The target is a histidine triad nucleotide-binding protein from Bdellovibrionota.

Target sequence: MDCIFCKIVAGQIPSPRLYEDANTIVIRDVSPQSKHHFLVLPKKHVASLADLFANEAEGRGVMGDLFSAANAVAKQEGLLTAGFRSVINTGADGGQTVFHLHLHVLGGQKMKGTFA

Starting binder, a helical minibinder: MSVEEAKRLLREATLEELKKDPELKEVLKKAKDPELFLKLRDAIAEYFIKQLREVNPNMSEKEFEKYKKKHEEFVRNASAKDVIDYALYILQ

The predicted pose of the binder on its target:
């Protein structure tokens, strides 16, 4: 698949992997919006959350994979006690700019209360 | 051209073109100047590797040099689409 996150998953664009299993990797966002900002990526290319749930069973499985990896990295980085924010942007109005499904994890500081 | 100037130029071109044409036709038209394209590619590549080091402060010099070399290989072979997608990733 010819997308930037697929190239990161393949190792063509190098990025240290904070976490990796058979289906998922976690990397740091190079343009962080908080003290800790991770990107949780499925290895399989799926354009968006909406596209993923065209197959309900697959959708549920991938969500489990992403949030399991997110929590594992949050634990590694000491974010469980203070908390962290998890965000999936979907489509243009949702602020999605890369059309490979990814989960943002933001933490290490107090999150602002507004979403827009 | 500075990195900050390149980021601003790419952001102006790519975000506006993305809103109008997700296939990025208008951005590709603007990038048809080969000298400008190469300058933009090099500027965003330099920014990415700088940021990669900054957000991964525990990375050894040996690891960083490995990532930098691999990244340089990618940049040498990058298409216009690669450069635009790369810019959208790092500039949000």
């Amino acid at each position: 698949m010819d997308c930037i996150f697929c190239k990161i998953v393949a190792g063509q664009i190098p990025s240290p992997r904070l976490y990796e299993d058979a289906n998922t990797i976690v990397i740091r966002d190079v343009s962080p919006q908080s003290k800790h900002h991770f990107l949780v990526l499925p290895k399989k290319h799926v354009a968006s959350l909406a596209d993923l749930f065209a197959n309900e069973a697959e959708g549920r499985g991938v969500m489990g994979d992403l949030f399991s990896a997110a929590n594992a990295v949050a634990k590694q980085e000491g974010l469980l006690t203070a908390g962290f924010r998890s965000v999936i942007n979907t489509g243009a109005d949702g602020g999605q700019t890369v059309f490979h499904l990814h989960l943002h994890v933001l933490g290490g500081q107090k999150m602002k209360g507004t979403f827009a | 051209m500075s990195v900050e100037e390149a980021k601003r130029l790419l952001r102006e071109a790519t975000l506006e073109e993305l809103k109008k044409d997700p296939e990025l036709k208008e951005v590709l038209k603007k990038a048809k100047d080969p000298e400008l394209f190469l300058k933009l590619r090099d500027a965003i590549a330099e920014y990415f590797i700088k940021q990669l080091r900054e957000v991964n402060p525990n990375m050894s010099e040996k690891e960083f040099e490995k990532y930098k070399k691999k990244h340089e290989e990618f940049v040498r072979n990058a298409s216009a689409k690669d450069v635009i997608d790369y810019a959208l990733y790092i500039l949000q």

The target site is mostly loops, notably Ile13 to Pro16 and Asp29 to Gln33, beside a helix bearing Ile4 and Lys7. All structures and binding outcomes here are computed, not measured. Each variant is built on and compared with the incumbent, the best design so far.

How does predicted binding shift, if at all, with glycine in place of the binder's Leu52, tyrosine in place of Phe74 and lysine in place of Ile90? The originals contact target Pro16, Ile13 and Val30/Ser31, respectively.

Result: Predicted binding falls sharply. Tyr74 adds a hydrogen bond to target Lys7, but Gly52 leaves Pro16 and Lys90 loses the bond to Ser31. Lost nonpolar packing may outweigh the gain.

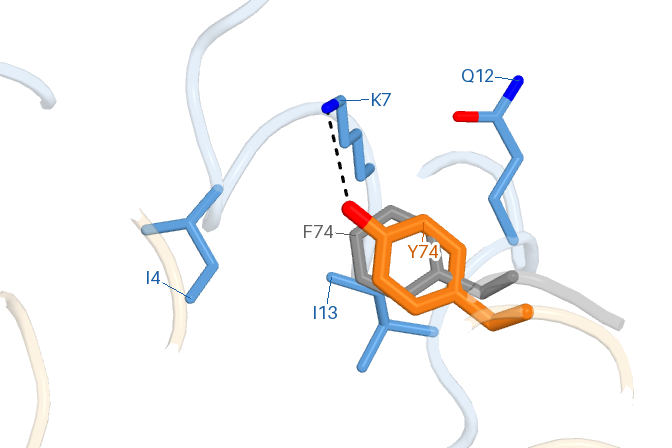
Tyrosine (orange) in place of Phe74 (gray), with target Ile4, Lys7, Gln12 and Ile13 (blue). Here and below, any dashes link polar atoms that lie close in one sampled model; the text goes by what most predictions agree on, which may be fewer bonds.

Which is predicted to bind more strongly, the incumbent or a variant with glycine in place of Asp82 and isoleucine in place of Leu88? Asp82 pairs with target Lys7 near the like-charged Asp2; Leu88 grazes target Thr97.

Result: The incumbent, by prediction. Position 88 still grazes Thr97, so the likelier causes are the lost salt bridge and glycine's tendency to loosen a helix.

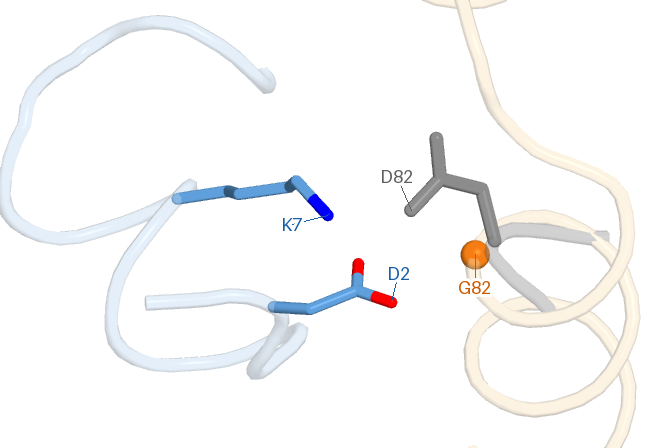
Glycine in place of Asp82, with target Asp2 and Lys7.

Imagine alanine in place of both Phe48 and Phe74, and threonine in place of Leu52, residues resting on target Val30, Ile13 and Pro16, respectively. How would predicted affinity compare?

Result: Predicted affinity is far lower, and no reliable binding pose emerges. Shrinking three greasy side chains probably removes too much contact surface.

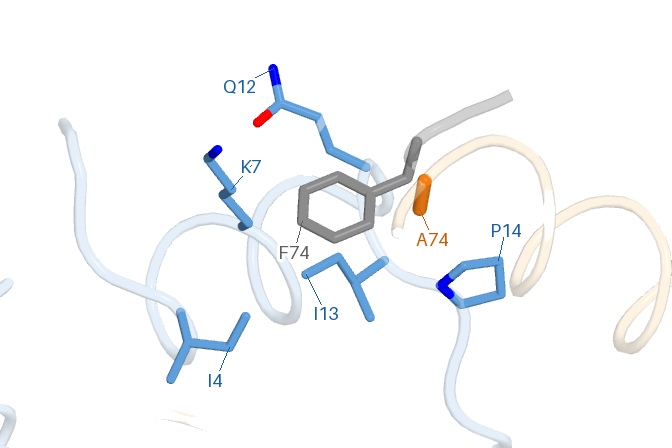
Alanine in place of Phe74, with target Lys7, Ile13 and Pro14.

Is the binder improved by tryptophan in place of Tyr67 and methionine in place of Ile90? Tyr67 lies along target Pro14, Ser15 and Pro16; Ile90 touches target Val30 and bonds to Ser31 through its backbone.

Result: It appears not; modelled binding worsens. Both replacements keep those contacts, leaving the drop unexplained.

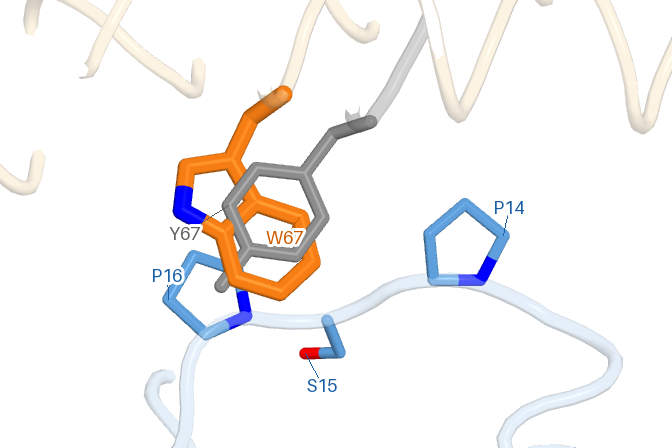
Tryptophan in place of Tyr67, with target Pro14, Ser15 and Pro16.

Does modelled binding survive histidine in place of Asn56 and phenylalanine in place of both Tyr67 and Tyr86? Asn56 brushes target Pro16 and Arg28, Tyr67 covers Pro14 to Pro16, and Tyr86 meets Ile13.

Result: Yes, it is predicted to stay about level, and the incumbent remains. His56 packs more closely, Phe67 keeps its partners and Phe86 adds target Ile4. Both tyrosine hydroxyls seem dispensable.

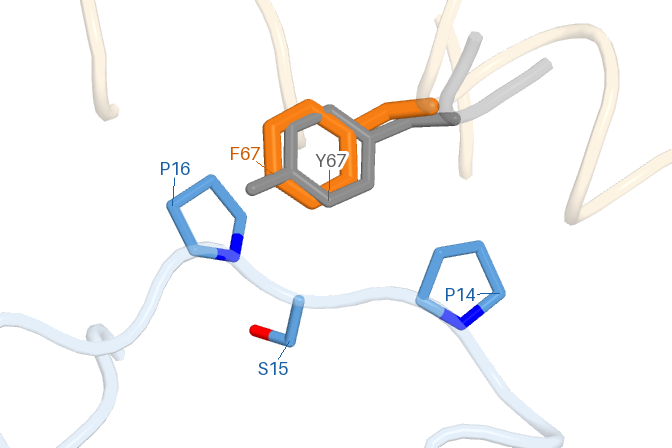
Phenylalanine in place of Tyr67, with target Pro14, Ser15 and Pro16.

Could tyrosine in place of Val55 and isoleucine in place of Phe74 cost some predicted grip? Val55 sits against target Arg28 and Pro32, its backbone bonding to Arg28; Phe74 meets target Ile13.

Result: Yes, the computed grip loosens greatly, with no dependable pose. Tyrosine may crowd the target loop, or isoleucine may substitute poorly for a flat ring.

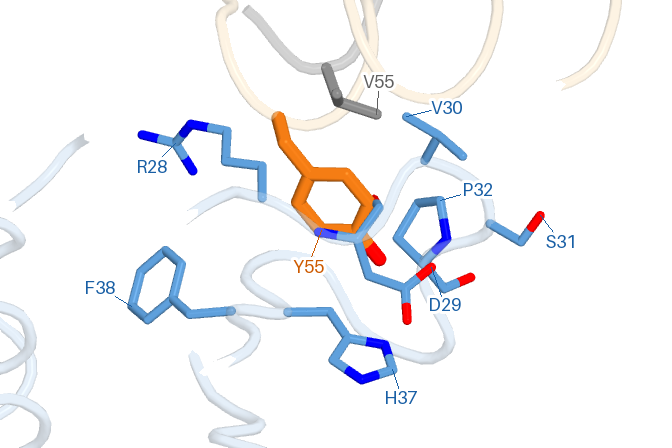
Tyrosine in place of Val55, overlaid on the earlier pose, with target Arg28, Val30 and Pro32.

How does computed binding shift with histidine in place of Tyr67 and tyrosine in place of both His71 and Phe74? These residues line the target's Ile13 to Pro16 loop.

Result: It shifts far downward in the prediction. Tyr71 reaches target Ile13 and Tyr74 keeps it, but His67 retains only Pro16. Thinner coverage of the loop may contribute, as may the new hydroxyls.

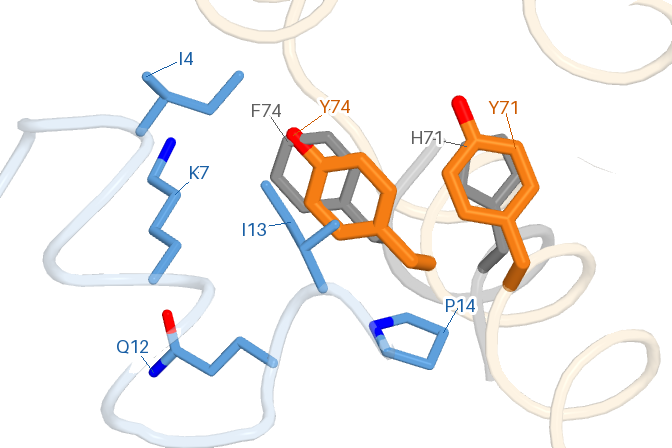
Tyrosines in place of His71 and Phe74, with target Lys7, Ile13 and Pro14.

Which ranks higher, the incumbent or a variant with tyrosine in place of Leu52, valine in place of Tyr67 and phenylalanine in place of Leu88? Leu52 and Tyr67 share target Pro16, while Leu88 skims Thr97.

Result: The incumbent is predicted to bind more strongly. Tyr52 adds target Ser15 and Phe88 settles against Thr97, but Val67 reaches only Pro14 and binder Val55 loses its bond to Arg28. The added bulk apparently fails to compensate.

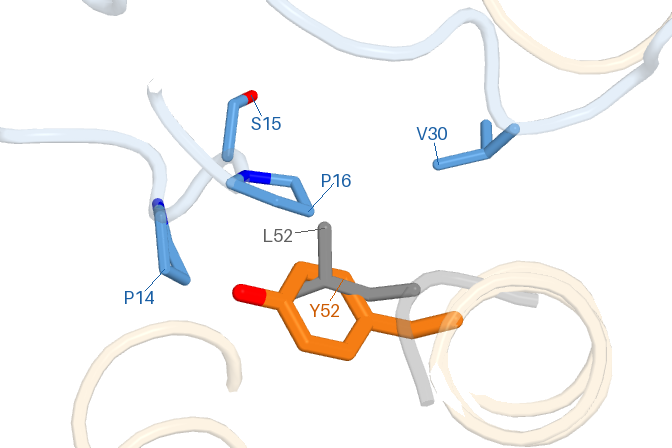
Tyrosine in place of Leu52, with target Ser15, Pro16 and Val30.

Imagine threonine in place of the binder's Glu12 and lysine in place of its Ala13, near the end of the first helix. Neither original steadily touches the target. How would modelled affinity compare?

Result: Predicted affinity is higher, and both mutations enter the incumbent. Neither makes steady contact, so the effect is probably indirect. Binder Lys19 now hydrogen-bonds to target Ser31, Tyr47 packs against Val30 and Phe48 against Pro14, while Ile90 loses its Ser31 bond.

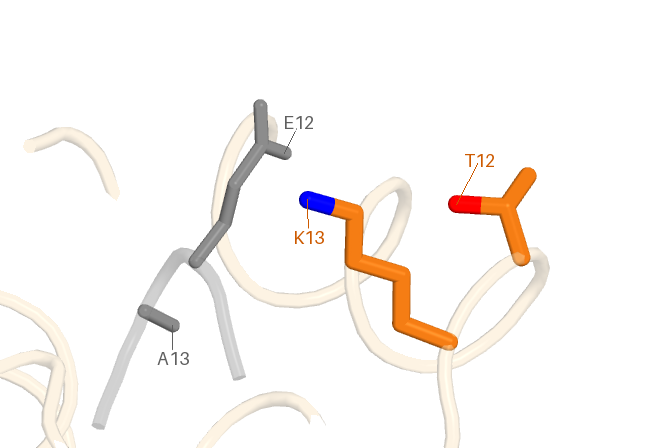
Threonine in place of Glu12 and lysine in place of Ala13, with the old binder overlaid on the new pose and no target residue close enough to draw.

Is this incumbent improved by tryptophan in place of Tyr67, threonine in place of His71 and asparagine in place of Asp85? The first two flank target Pro14; Asp85 touches target Ile4.

Result: It appears not; predicted binding worsens greatly. Trp67 keeps the loop contacts, but Thr71 and Asn85 merely graze their partners, and binder Phe74 leaves target Lys7 and Gln12. Looser packing may be responsible.

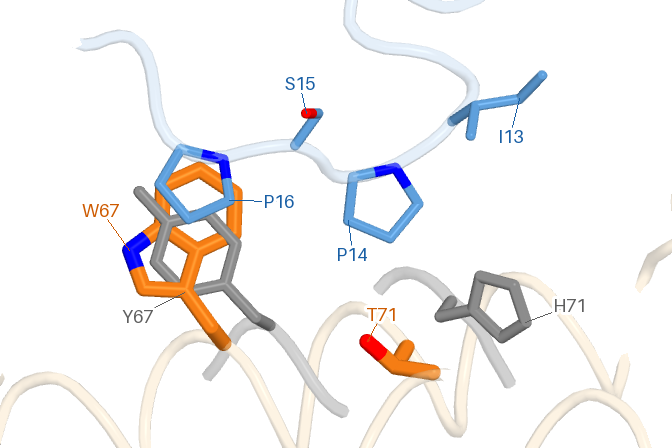
Tryptophan in place of Tyr67 and threonine in place of His71, with target Ile13 to Pro16.

Does predicted binding survive tryptophan in place of Tyr67, asparagine in place of Asp85 and methionine in place of Ile90? The originals contact target Pro14 to Pro16, Ile4 and, faintly, Ser31.

Result: No, it weakens greatly in the model. Met90's backbone bonds to target Ser31, but binder Lys19 loses that partner and Phe48 leaves Pro14. Keeping His71 is evidently not enough.

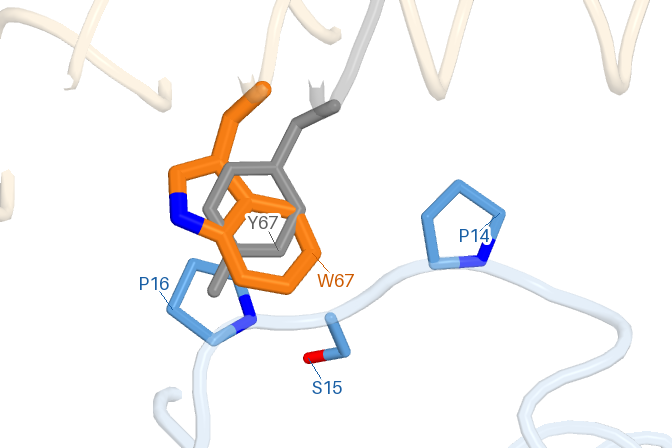
Tryptophan in place of Tyr67, with target Pro14, Ser15 and Pro16.

Could just tryptophan in place of Tyr67, on target Pro14 to Pro16, and methionine in place of Ile90, beside Ser31, cost some modelled grip?

Result: Yes, the predicted grip loosens greatly, even with Asp85 retained. Trp67 keeps its partners and Met90 bonds to target Ser31, but binder Phe48 leaves Pro14 and Phe74 trades Lys7 and Gln12 for it. The pair seems to disturb neighboring packing.

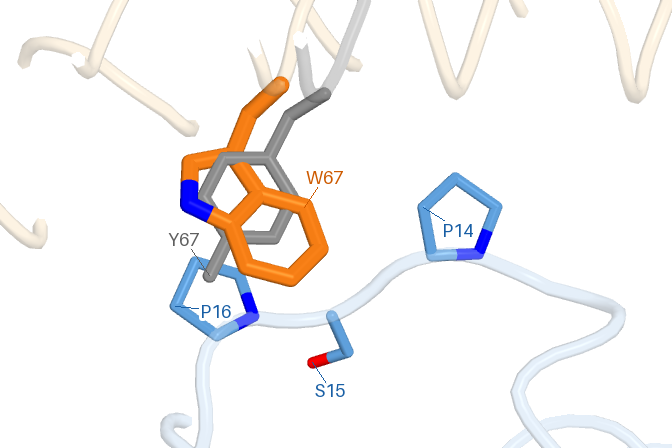
Tryptophan in place of Tyr67, beside target Pro14 to Pro16.

How is binding expected to shift with valine in place of Tyr67 and leucine in place of Gln92? Tyr67 spans target Pro14 to Pro16; the terminal Gln92 hydrogen-bonds to target Thr97.

Result: Computed binding drops steeply. Val67 again reaches only Pro14, probably being too short, and leucine's side chain cannot hydrogen-bond. Binder Lys19 and Tyr47 also lose contacts with target Ser31 and Val30, respectively.

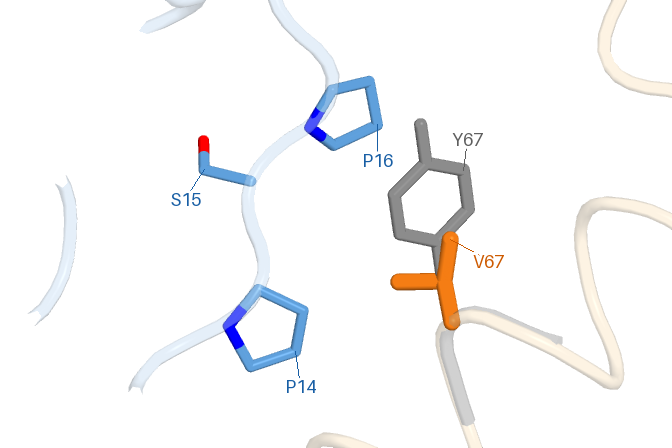
Valine in place of Tyr67, with target Pro14, Ser15 and Pro16.

Which is predicted to bind more strongly, the incumbent or a variant with isoleucine in place of Asn56 and valine in place of Phe74? Asn56 brushes target Pro16 and Arg28; Phe74 now contacts Lys7, Gln12 and Ile13.

Result: The incumbent, by a wide predicted margin. Ile56 only grazes target Arg28, Val74 has no steady partner, and the pose moves, suggesting that the ring helps seat the binder.

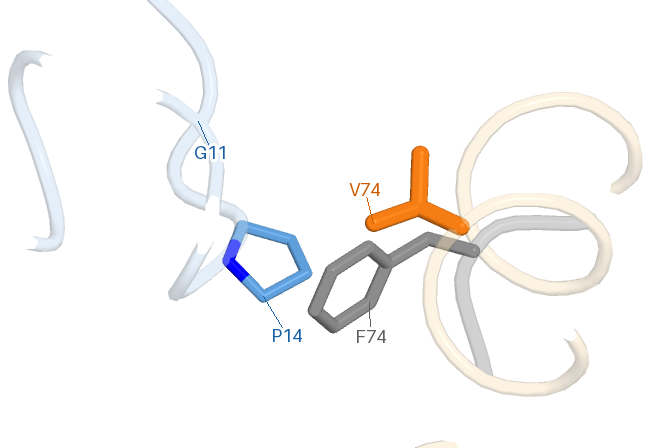
Valine in place of Phe74, with the old binder overlaid on the new pose, near target Gly11 and Pro14.

Imagine leucine in place of Val55, which meets target Arg28 and Pro32, and tryptophan in place of Tyr86, which meets Ile4 and Ile13. How would computed affinity compare?

Result: Predicted affinity is comparable, so the incumbent stays. Trp86 adds target Ile8 and Val30, while Leu55 keeps Arg28 but loses Pro32. Gains and losses may cancel.

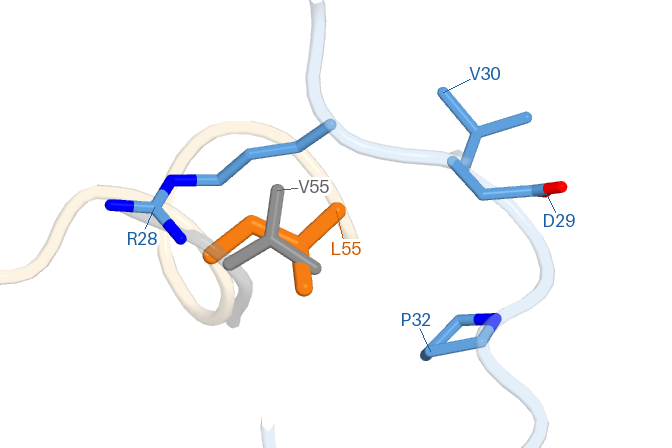
Leucine in place of Val55, with target Arg28, Val30 and Pro32.

Is the binder improved by alanine in place of Pro57, tryptophan in place of Tyr67 and methionine in place of Ile90? Pro57, in a loop, has no steady target partner; Tyr67 covers target Pro14 to Pro16, and Ile90 skims Ser31.

Result: It appears so; predicted binding strengthens, and all three mutations carry forward. Met90 packs against target Val30, binder His71 bonds to Pro14's backbone and Leu15 meets Ser31, although Tyr47 loses contacts. The other two mutations fare far worse without Ala57, so it makes the difference in this combination. It has no steady contact itself; removing proline may let the loop and adjoining helices settle differently.

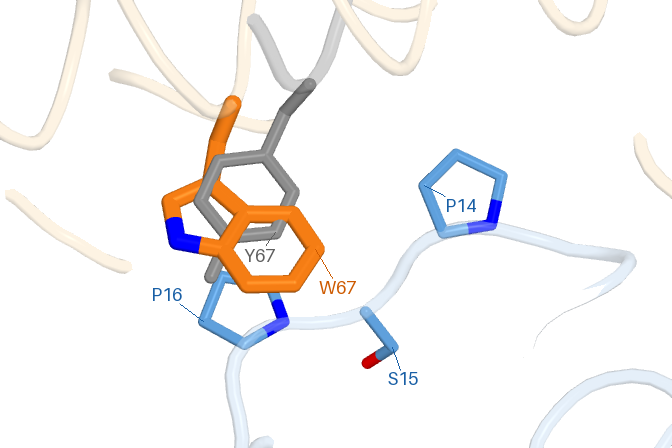
Tryptophan in place of Tyr67, with target Pro14, Ser15 and Pro16.

Does modelled binding survive arginine in place of Leu52, alanine in place of Asn56 and leucine in place of Phe74? Leu52 rests on target Pro16, Asn56 brushes Pro16 and Arg28, and Phe74 contacts Ile13 and Pro14.

Result: No, predicted binding weakens greatly, without a trustworthy pose. A charge against target Pro16 and the missing ring are both plausible causes.

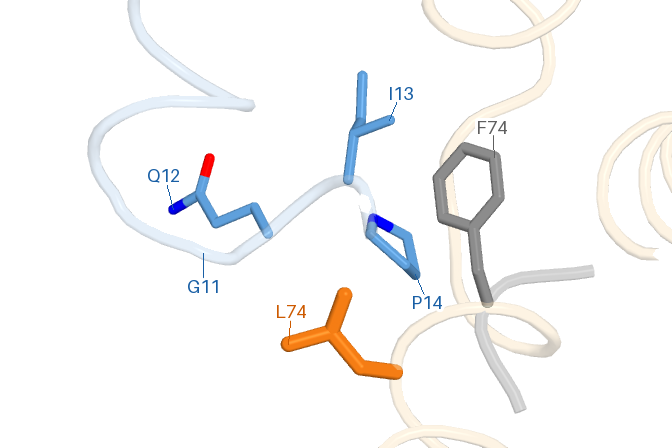
Leucine in place of Phe74, with target Gln12, Ile13 and Pro14.

The best design carries Thr12, Lys13, Ala57, Trp67 and Met90. It has a confidently modelled interface and is predicted to bind far better than the start.

Final sequence: MSVEEAKRLLRTKTLEELKKDPELKEVLKKAKDPELFLKLRDAIAEYFIKQLREVNANMSEKEFEKWKKKHEEFVRNASAKDVIDYALYMLQ

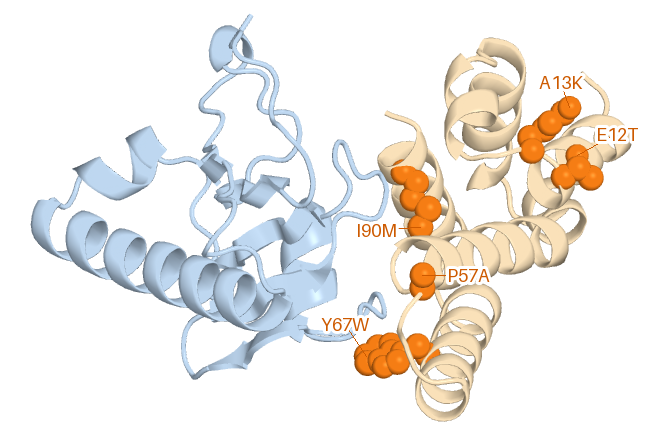
The final complex, target pale blue and binder pale orange, with changed side chains as orange spheres.

The predictions favor nonpolar cover for the target's Ile13 to Pro16 loop: leucine at binder position 52, phenylalanine at 74 and a large aromatic at 67, with His71 bonding to the loop's backbone. Every variant altering Leu52 or Phe74 fares worse, though neither is changed alone. Binder Val55, Tyr89 and Met90 surround target Val30, and position 86 accepts various aromatics against Ile13. Polar contacts complete the interface: binder Lys19 to target Ser31, Gln51 to Val30's backbone, Lys81 to Asp2, Asp82 to Lys7 and Gln92 to Thr97.

The predictions argue against shrinking the nonpolar anchors, putting glycine in interface helices or removing those polar partners. They also favor judging mutations in context, since Trp67 with Met90 helps only alongside Ala57, a residue outside the interface.